Design review of a minibinder against proteinase inhibitor I36 SMPI

The target was proteinase inhibitor I36 SMPI from Actinosynnema, possibly a single domain of the full protein. The site combined hydrophobic strand residues with loops offering exposed backbone and charged side chains.

Target sequence: MTTSKPIAALATALLALAAAPGAHAATAVADAPAQATCEFAGTLCLWDRTGFTGTRFTVSPFPPGTATCVDLVEHGWGERARSAVNTSTKTMALFLTDDCTGHPYPVDAGSSQSELNIAANSAWVQ

Starting binder, 87 residues: MAIELKDDIELDGLSYQVFYNEEKDEYGNLLFFEDNKSIGWIEFYLEDGKVEILDASAKTKKLKKKAKKNLKKVIKKLKKEGFFKKK

Predicted starting complex, target first:
Amino acid sequence: MTTSKPIAALATALLALAAAPGAHAATAVADAPAQATCEFAGTLCLWDRTGFTGTRFTVSPFPPGTATCVDLVEHGWGERARSAVNTSTKTMALFLTDDCTGHPYPVDAGSSQSELNIAANSAWVQ
Amino acid sequence: MAIELKDDIELDGLSYQVFYNEEKDEYGNLLFFEDNKSIGWIEFYLEDGKVEILDASAKTKKLKKKAKKNLKKVIKKLKKEGFFKKK
């Protein structure tokens, strides 16, 4: 039983690996930008889990053509973002501080980051 | 408070954007780019109109040196355009 099942499962897994159905060429898991839903122009989308999952918080400058520092802590988003998408044509940045001071952690124009390496408390959006 | 955006500054083959906190008139970050990708930054402040560098990071030491050299020129250009409005 175990030998037959493992051998049959291995054969199936070998065929599945060889045919690697969705797992081979079209694995969607790693294509986070195509799975990320940030449908607003000029916007920083933040998620509280990696891979653009979980709860989403969006922020964009208003009026258009301006920049601003957003205090994420005031919005209940202090140290919460784990992934991000920037749909703007300008680089935005995250900061450890709540007032956009210190070392900028850039989220480049049109880019996405499936795992942020900062516990951000503020964002410069533009 | 919303801050009016300025066009990127182009100098010596790099693009620059200034992140300037209006509530902290004398504090800013200069980000610099190659092909729309950030490759470094300079944290600075202005003291009596003079630029002082607090910290800097760049993809290479050569790029960091180049951007530091250009920082004064970028700030001077922005001052001529009324960006900092010292007063």
């Amino acid at each position: 039983m175990t030998t037959s099942k493992p051998i049959a499962a291995l054969a199936t897994a070998l065929l599945a690996l060889a045919a690697a159905p969705g797992a081979h060429a079209a694995t969607a898991v790693a294509d986070a930008p195509a799975q990320a839903t940030c449908e607003f122009a000029g916007t920083l989308c933040l998620w509280d889990r990696t891979g653009f999952t979980g709860t989403r918080f969006t922020v964009s400058p208003f009026p258009p053509g301006t920049a601003t520092c957003v205090d994420l802590v005031e919005h209940g988003w202090g140290e919460r973002a784990r992934s991000a998408v920037n749909t703007s044509t300008k680089t935005m940045a995250l900061f450890l501080t709540d007032d956009c001071t210190g070392h900028p952690y850039p989220v480049d124009a049109g880019s996405s980051q499936s795992e942020l390496n900062i516990a951000a408390n503020s964002a410069w959006v533009q | 408070m919303a801050i009016e955006l300025k066009d990127d500054i182009e100098l010596d083959g790099l693009s620059y954007q200034v992140f300037y906190n209006e509530e902290k008139d004398e504090y800013g970050n200069l980000l610099f780019f190659e092909d729309n990708k950030s490759i470094g930054w300079i944290e600075f402040y202005l003291e009596d109109g003079k630029v002082e560098i607090l910290d800097a990071s760049a993809k290479t030491k050569k790029l960091k040196k180049k951007a530091k050299k250009n920082l004064k020129k970028v700030i001077k250009k922005l001052k001529k355009e009324g960006f900092f409005k010292k007063k």

The binder's N-terminal loop lay along target G65 to A67, while its strands covered target A93, W124 and the stretch from D99 to D108. Below, residues numbered up to 55 are the binder's, and higher numbers are the target's. All structures, and every verdict on whether binding rose, fell or held, came from computation rather than measurement.

Variant 1. Q17D, L31A and D55N were made together in the binder's strands. Q17 had hydrogen-bonded to target Q126, L31 had rested on P104, and D55 had hydrogen-bonded to H103. Following these changes, the binder was predicted to bind far less tightly than the starting design. No reliable bound arrangement emerged, and the loss could not be assigned to any one change.

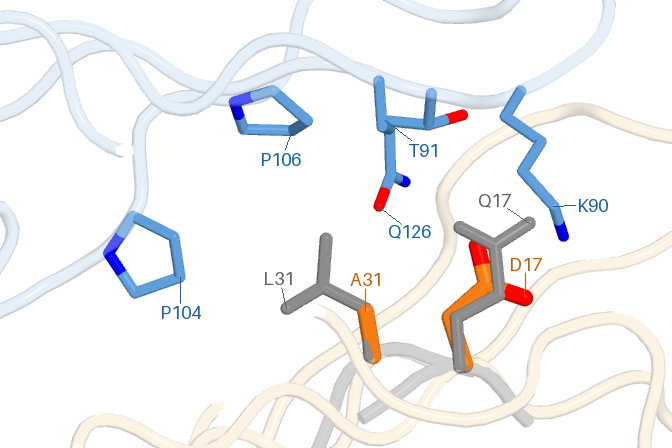
Q17D and L31A on the earlier pose near target K90, T91, P104 and Q126, with old side chains gray, new ones orange and target residues blue. Dashes in these pictures mark polar contacts in a single prediction; the text follows the consensus of the predictions, so the two can differ.

Variant 2. N29H changed a strand 3 residue that had touched target P104 and hydrogen-bonded to the G102 backbone. This variant's predicted binding was stronger than the starting design's, and it became the current lead. H29 kept both contacts and also reached F95, probably because its ring added packing surface while remaining polar. Binder K6 and Q17 gained hydrogen bonds to K90 and T91, respectively, and L31 moved from P104 to P106.

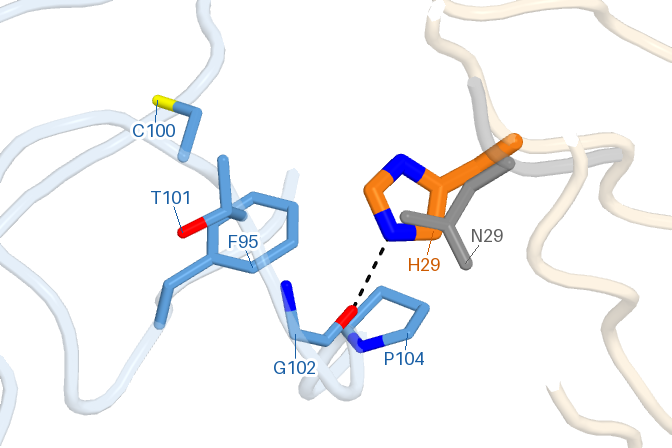
N29H beside target F95, G102 and P104.

Variant 3. Y27P replaced a strand 3 tyrosine that had lain against target T101 and hydrogen-bonded to the G102 backbone. Modelled binding with Y27P worsened sharply. P27 made no lasting contact, and the binder shifted on the target. Proline lacks tyrosine's reach and hydroxyl, and may also have distorted the strand.

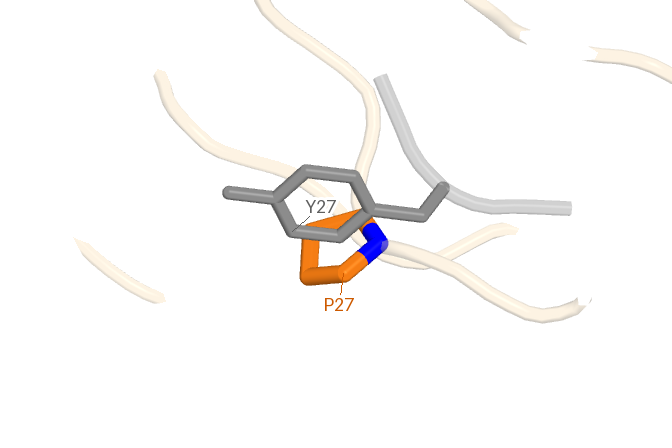
Y27P, with the old binder laid onto the new pose and no target residue near enough to draw.

Variant 4. Y27G removed the same side chain, which had engaged target T101 and G102. The sequence containing Y27G was predicted to bind much more loosely than the current lead, and it had no dependable placement on the target. Together with the proline result, this suggested that the tyrosine itself mattered, although both replacements also suit strands poorly.

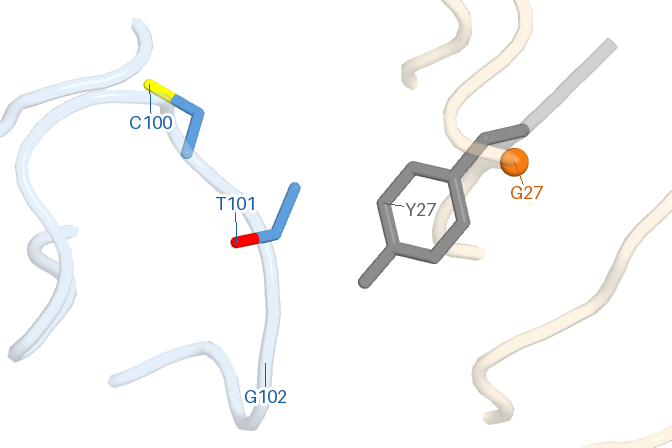
Y27G on the earlier pose, near target C100, T101 and G102.

Variant 5. F19S changed a strand 2 residue that had packed against target A93, W124 and Q126. After F19S, the computed affinity was far lower. S19 touched only W124, and binder Q17 lost its hydrogen bond to Q126. A small polar side chain probably left this largely hydrophobic patch uncovered.

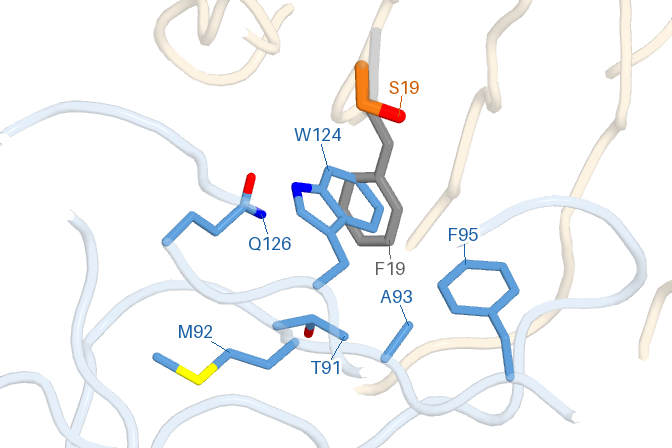
F19S facing target A93, F95, W124 and Q126.

Variant 6. I3F lay in the N-terminal loop, where I3 had touched target W124 and formed a main-chain hydrogen bond with A67. Following I3F, the binder was expected to bind more tightly, and the change was carried forward. F3 retained those interactions and added packing against A67, while binder L5 reached K90. The broader ring plausibly filled the space between A67 and W124 better.

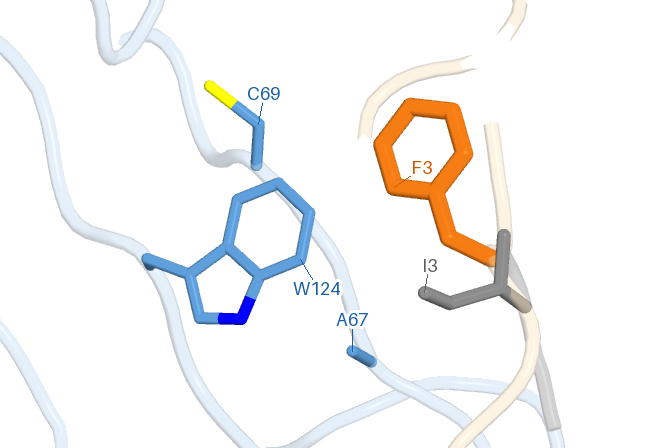
I3F among target A67, C69 and W124.

Variant 7. K6E, H29Q and L31M were combined. The K6 backbone had hydrogen-bonded to target K90, H29 had engaged F95, G102 and P104, and L31 had touched P106. Predicted binding for this variant was much weaker than the current lead's. The model gave no trustworthy complex. Losing the histidine ring may have contributed, but none of the changes was tested alone.

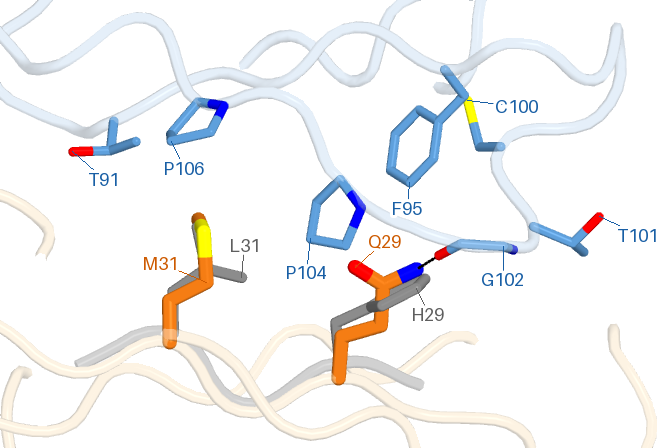
H29Q and L31M near target T91, F95, G102, P104 and P106.

Variant 8. E4K, F19M and S38T were introduced together. Loop residue E4 had made no persistent contact, and F19 had by then covered target A93, F95, W124 and Q126. S38, in strand 4, had touched P106 and hydrogen-bonded to D108 through backbone and side chain. Computed binding with these changes improved, and all were carried forward. K4 stayed free of steady contacts, M19 covered the same patch except Q126, and T38 preserved the serine's interactions. Binder L5 gained packing on A67 and Q17 on T91, while the Q17–Q126 and L31–P106 contacts lapsed. No single change could be credited.

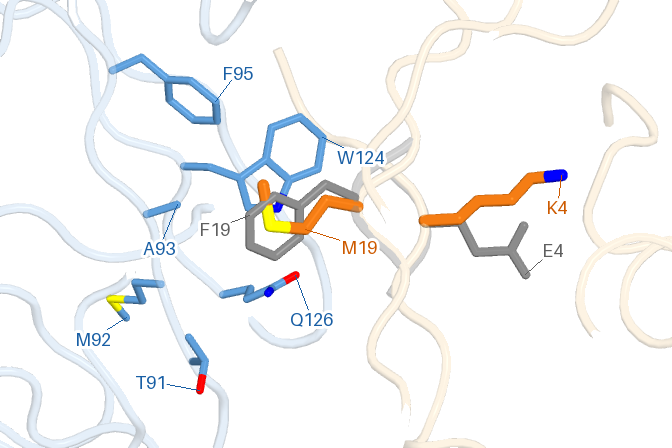
F19M and E4K, shown with target A93, F95, W124 and Q126.

Variant 9. F3Y added a hydroxyl to the ring that sat against target A67 and W124. The sequence containing F3Y was predicted to bind about as tightly as the current lead, which stayed in place. Y3 made the same contacts, including the main-chain bond to A67. The ring apparently did the packing, and the hydroxyl found no target partner.

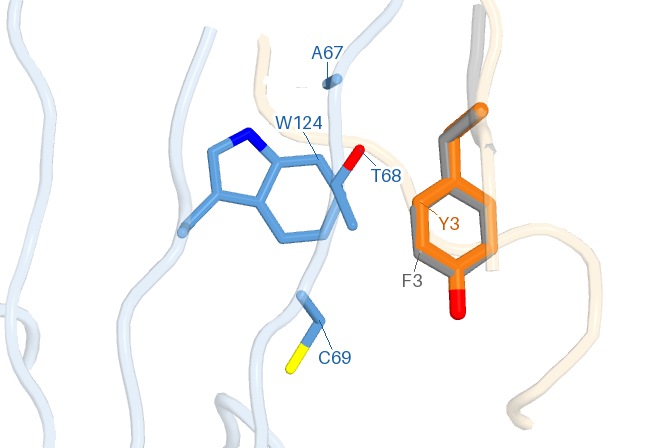
F3Y beside target A67, T68, C69 and W124.

Variant 10. L5T changed a loop leucine that had touched target G65, T66, A67, K90 and Q126. After L5T, the predicted affinity was about the same, and the change was not kept. T5 still touched A67 and Q126 and added a hydrogen bond to Q126. Binder F3 reached T68 and C69 but lost its main-chain bond to A67, and K6 lost its bond to K90. The gains and losses seemed to cancel.

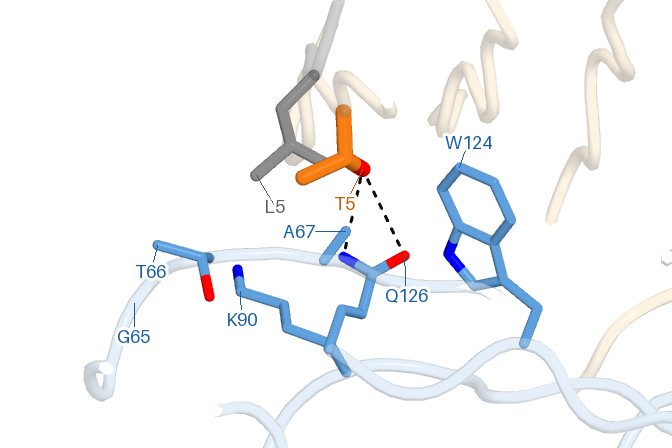
L5T near target G65, T66, A67, K90 and Q126.

Variant 11. H29Y enlarged the ring that had packed against target F95 and P104 and hydrogen-bonded to G102. Following H29Y, the binder was predicted to bind far less tightly. Y29 kept those contacts and also pressed on G102, but binder E43 lost its hold on G102 and M19 lost F95. The larger ring may have crowded its neighbours out.

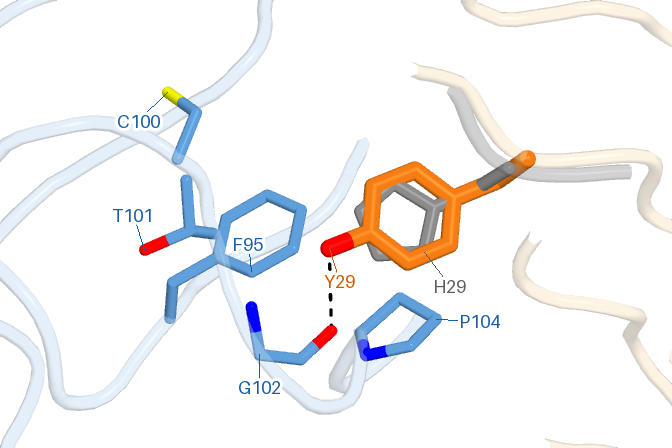
H29Y beside target F95, G102 and P104.

Variant 12. M19D put a carboxylate where methionine had covered target A93, F95 and W124. The M19D variant's modelled binding was weaker than the current lead's. D19 touched only W124, as serine had. Both results suggested that this patch needed a sizeable nonpolar side chain.

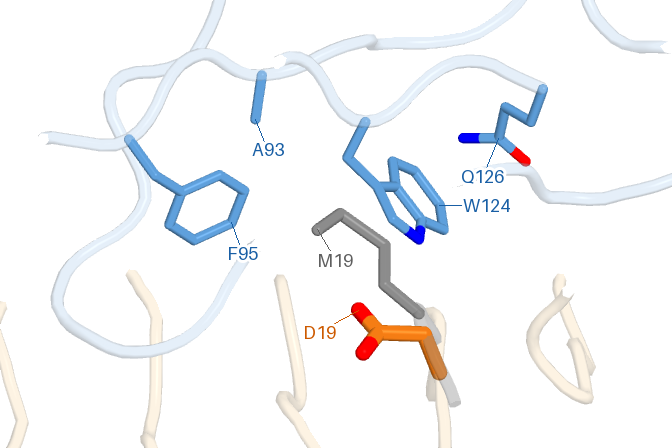
M19D facing target A93, F95 and W124.

Variant 13. D8R reversed the charge of a loop residue that had formed a salt bridge with target K90. Predicted binding with D8R worsened. R8 hydrogen-bonded to T91, and binder D7 took over the bridge to K90, but F3 lost its contacts with A67 and W124. The replacement bridge apparently did not make up for the disturbed loop.

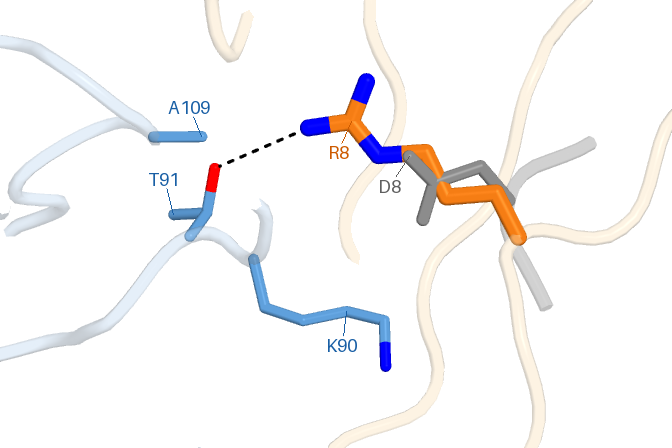
D8R near target K90 and T91.

Variant 14. H29L placed an aliphatic side chain where histidine had engaged target F95, P104 and the G102 backbone. The sequence containing H29L bound much more loosely in the prediction. L29 kept the packing but lost the hydrogen bond, and the binder's N-terminal loop lost contacts along G65 to A67. Given the asparagine and tyrosine results, the position appeared to need both hydrogen bonding and a compact shape.

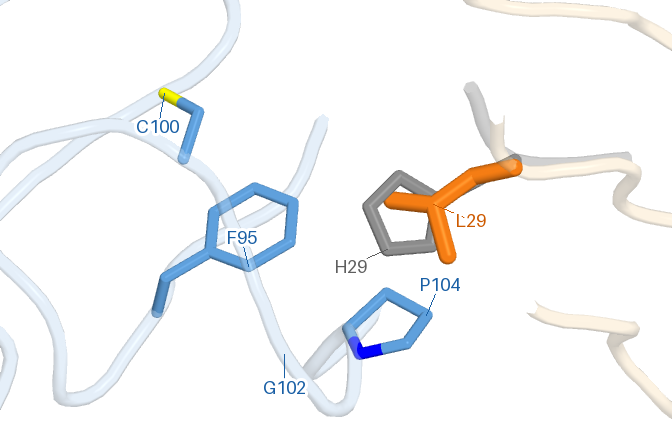
H29L beside target F95, G102 and P104.

Variant 15. Q17R changed a strand 2 glutamine that had touched target T91 and hydrogen-bonded to its backbone. After Q17R, the expected affinity was far lower. R17 lay against K90, bringing positive charges together, while binder L5 and K6 lost K90 and M19 lost A93. Repulsion and the loss of the T91 bond were the likely causes.

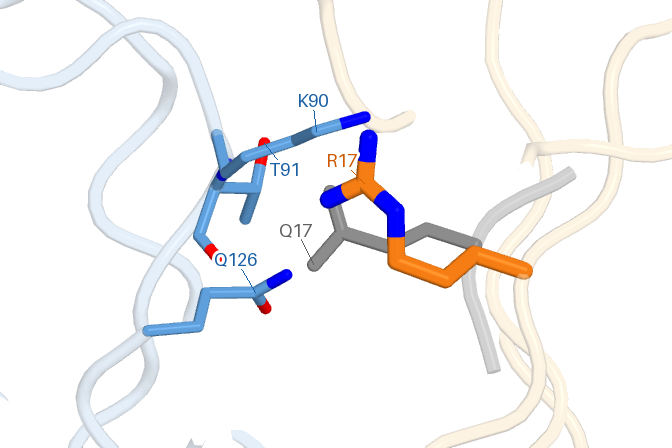
Q17R near target K90, T91 and Q126.

Variant 16. F3W, L5I and K37G were made together. F3 had engaged target A67 and W124, L5 had spanned G65 to A67, K90 and Q126, and strand 4 residue K37 had only grazed D108. Following these changes, the binder was predicted to bind much less tightly. W3 touched C100 and W124 without the main-chain bond to A67, I5 touched only A67 and W124, and G37 remained marginal. Tryptophan's bulk may have displaced the loop, but the isoleucine or a glycine-weakened strand could also have been responsible.

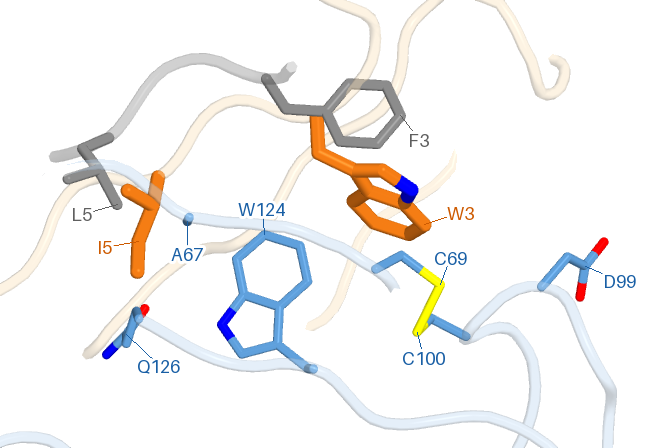
L5I and F3W near target A67, C100 and W124, with the old binder laid onto the new pose.

Variant 17. M1F, N21L and L31Q were combined. M1 had brushed target A67 to C69, N21 in strand 2 had rested on W124, and L31 had only skimmed T91, P104 and P106. This variant's computed binding was far weaker than the current lead's. No credible bound structure was obtained, and the earlier contacts did not explain so large a drop.

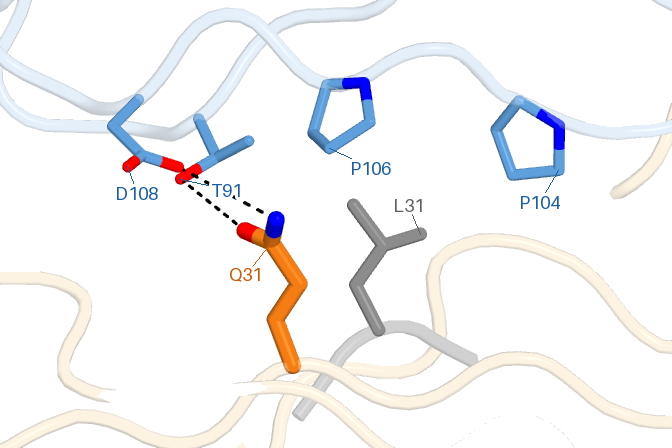
L31Q near target T91, P104, P106 and D108.

The best design was variant 8, which carried I3F, E4K, F19M, N29H and S38T. It was predicted to bind far better than the starting design, with a confidently modelled interface.

Final sequence: MAFKLKDDIELDGLSYQVMYNEEKDEYGHLLFFEDNKTIGWIEFYLEDGKVEILDASAKTKKLKKKAKKNLKKVIKKLKKEGFFKKK

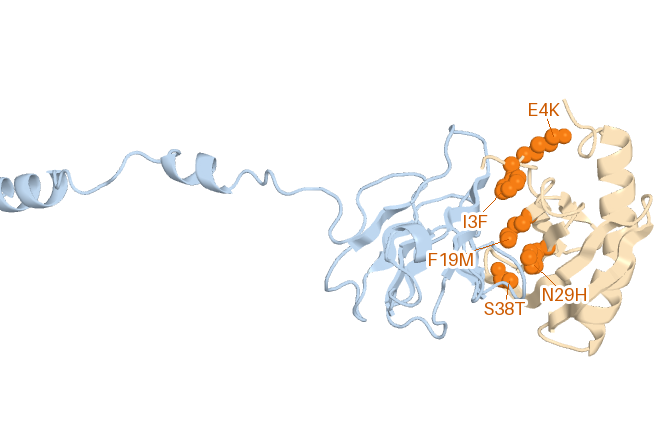
The final complex, with the target pale blue, the binder pale orange and side chains differing from the start as orange spheres.

The predictions favored hydrophobic cover around target W124: phenylalanine or tyrosine at binder position 3, against A67, and methionine or phenylalanine at 19, over A93 and F95. Along the target's T101 to P104 loop, they favored side chains that both packed and hydrogen-bonded to the G102 backbone, namely tyrosine at 27 and histidine at 29. Near target K90 and T91, they favored aspartate at 8 and neutral, polar glutamine at 17, while position 5 accepted leucine or threonine.

The best design also paired binder K24 with target D99, T38 with P106 and D108, W41 with H103 and P104, E43 with G102, and D55 with H103, though none of these was tested alone. The predictions argued against small polar or acidic residues at 19, proline or glycine at 27, leucine or tyrosine at 29, and arginine at 8 or 17, close to target K90.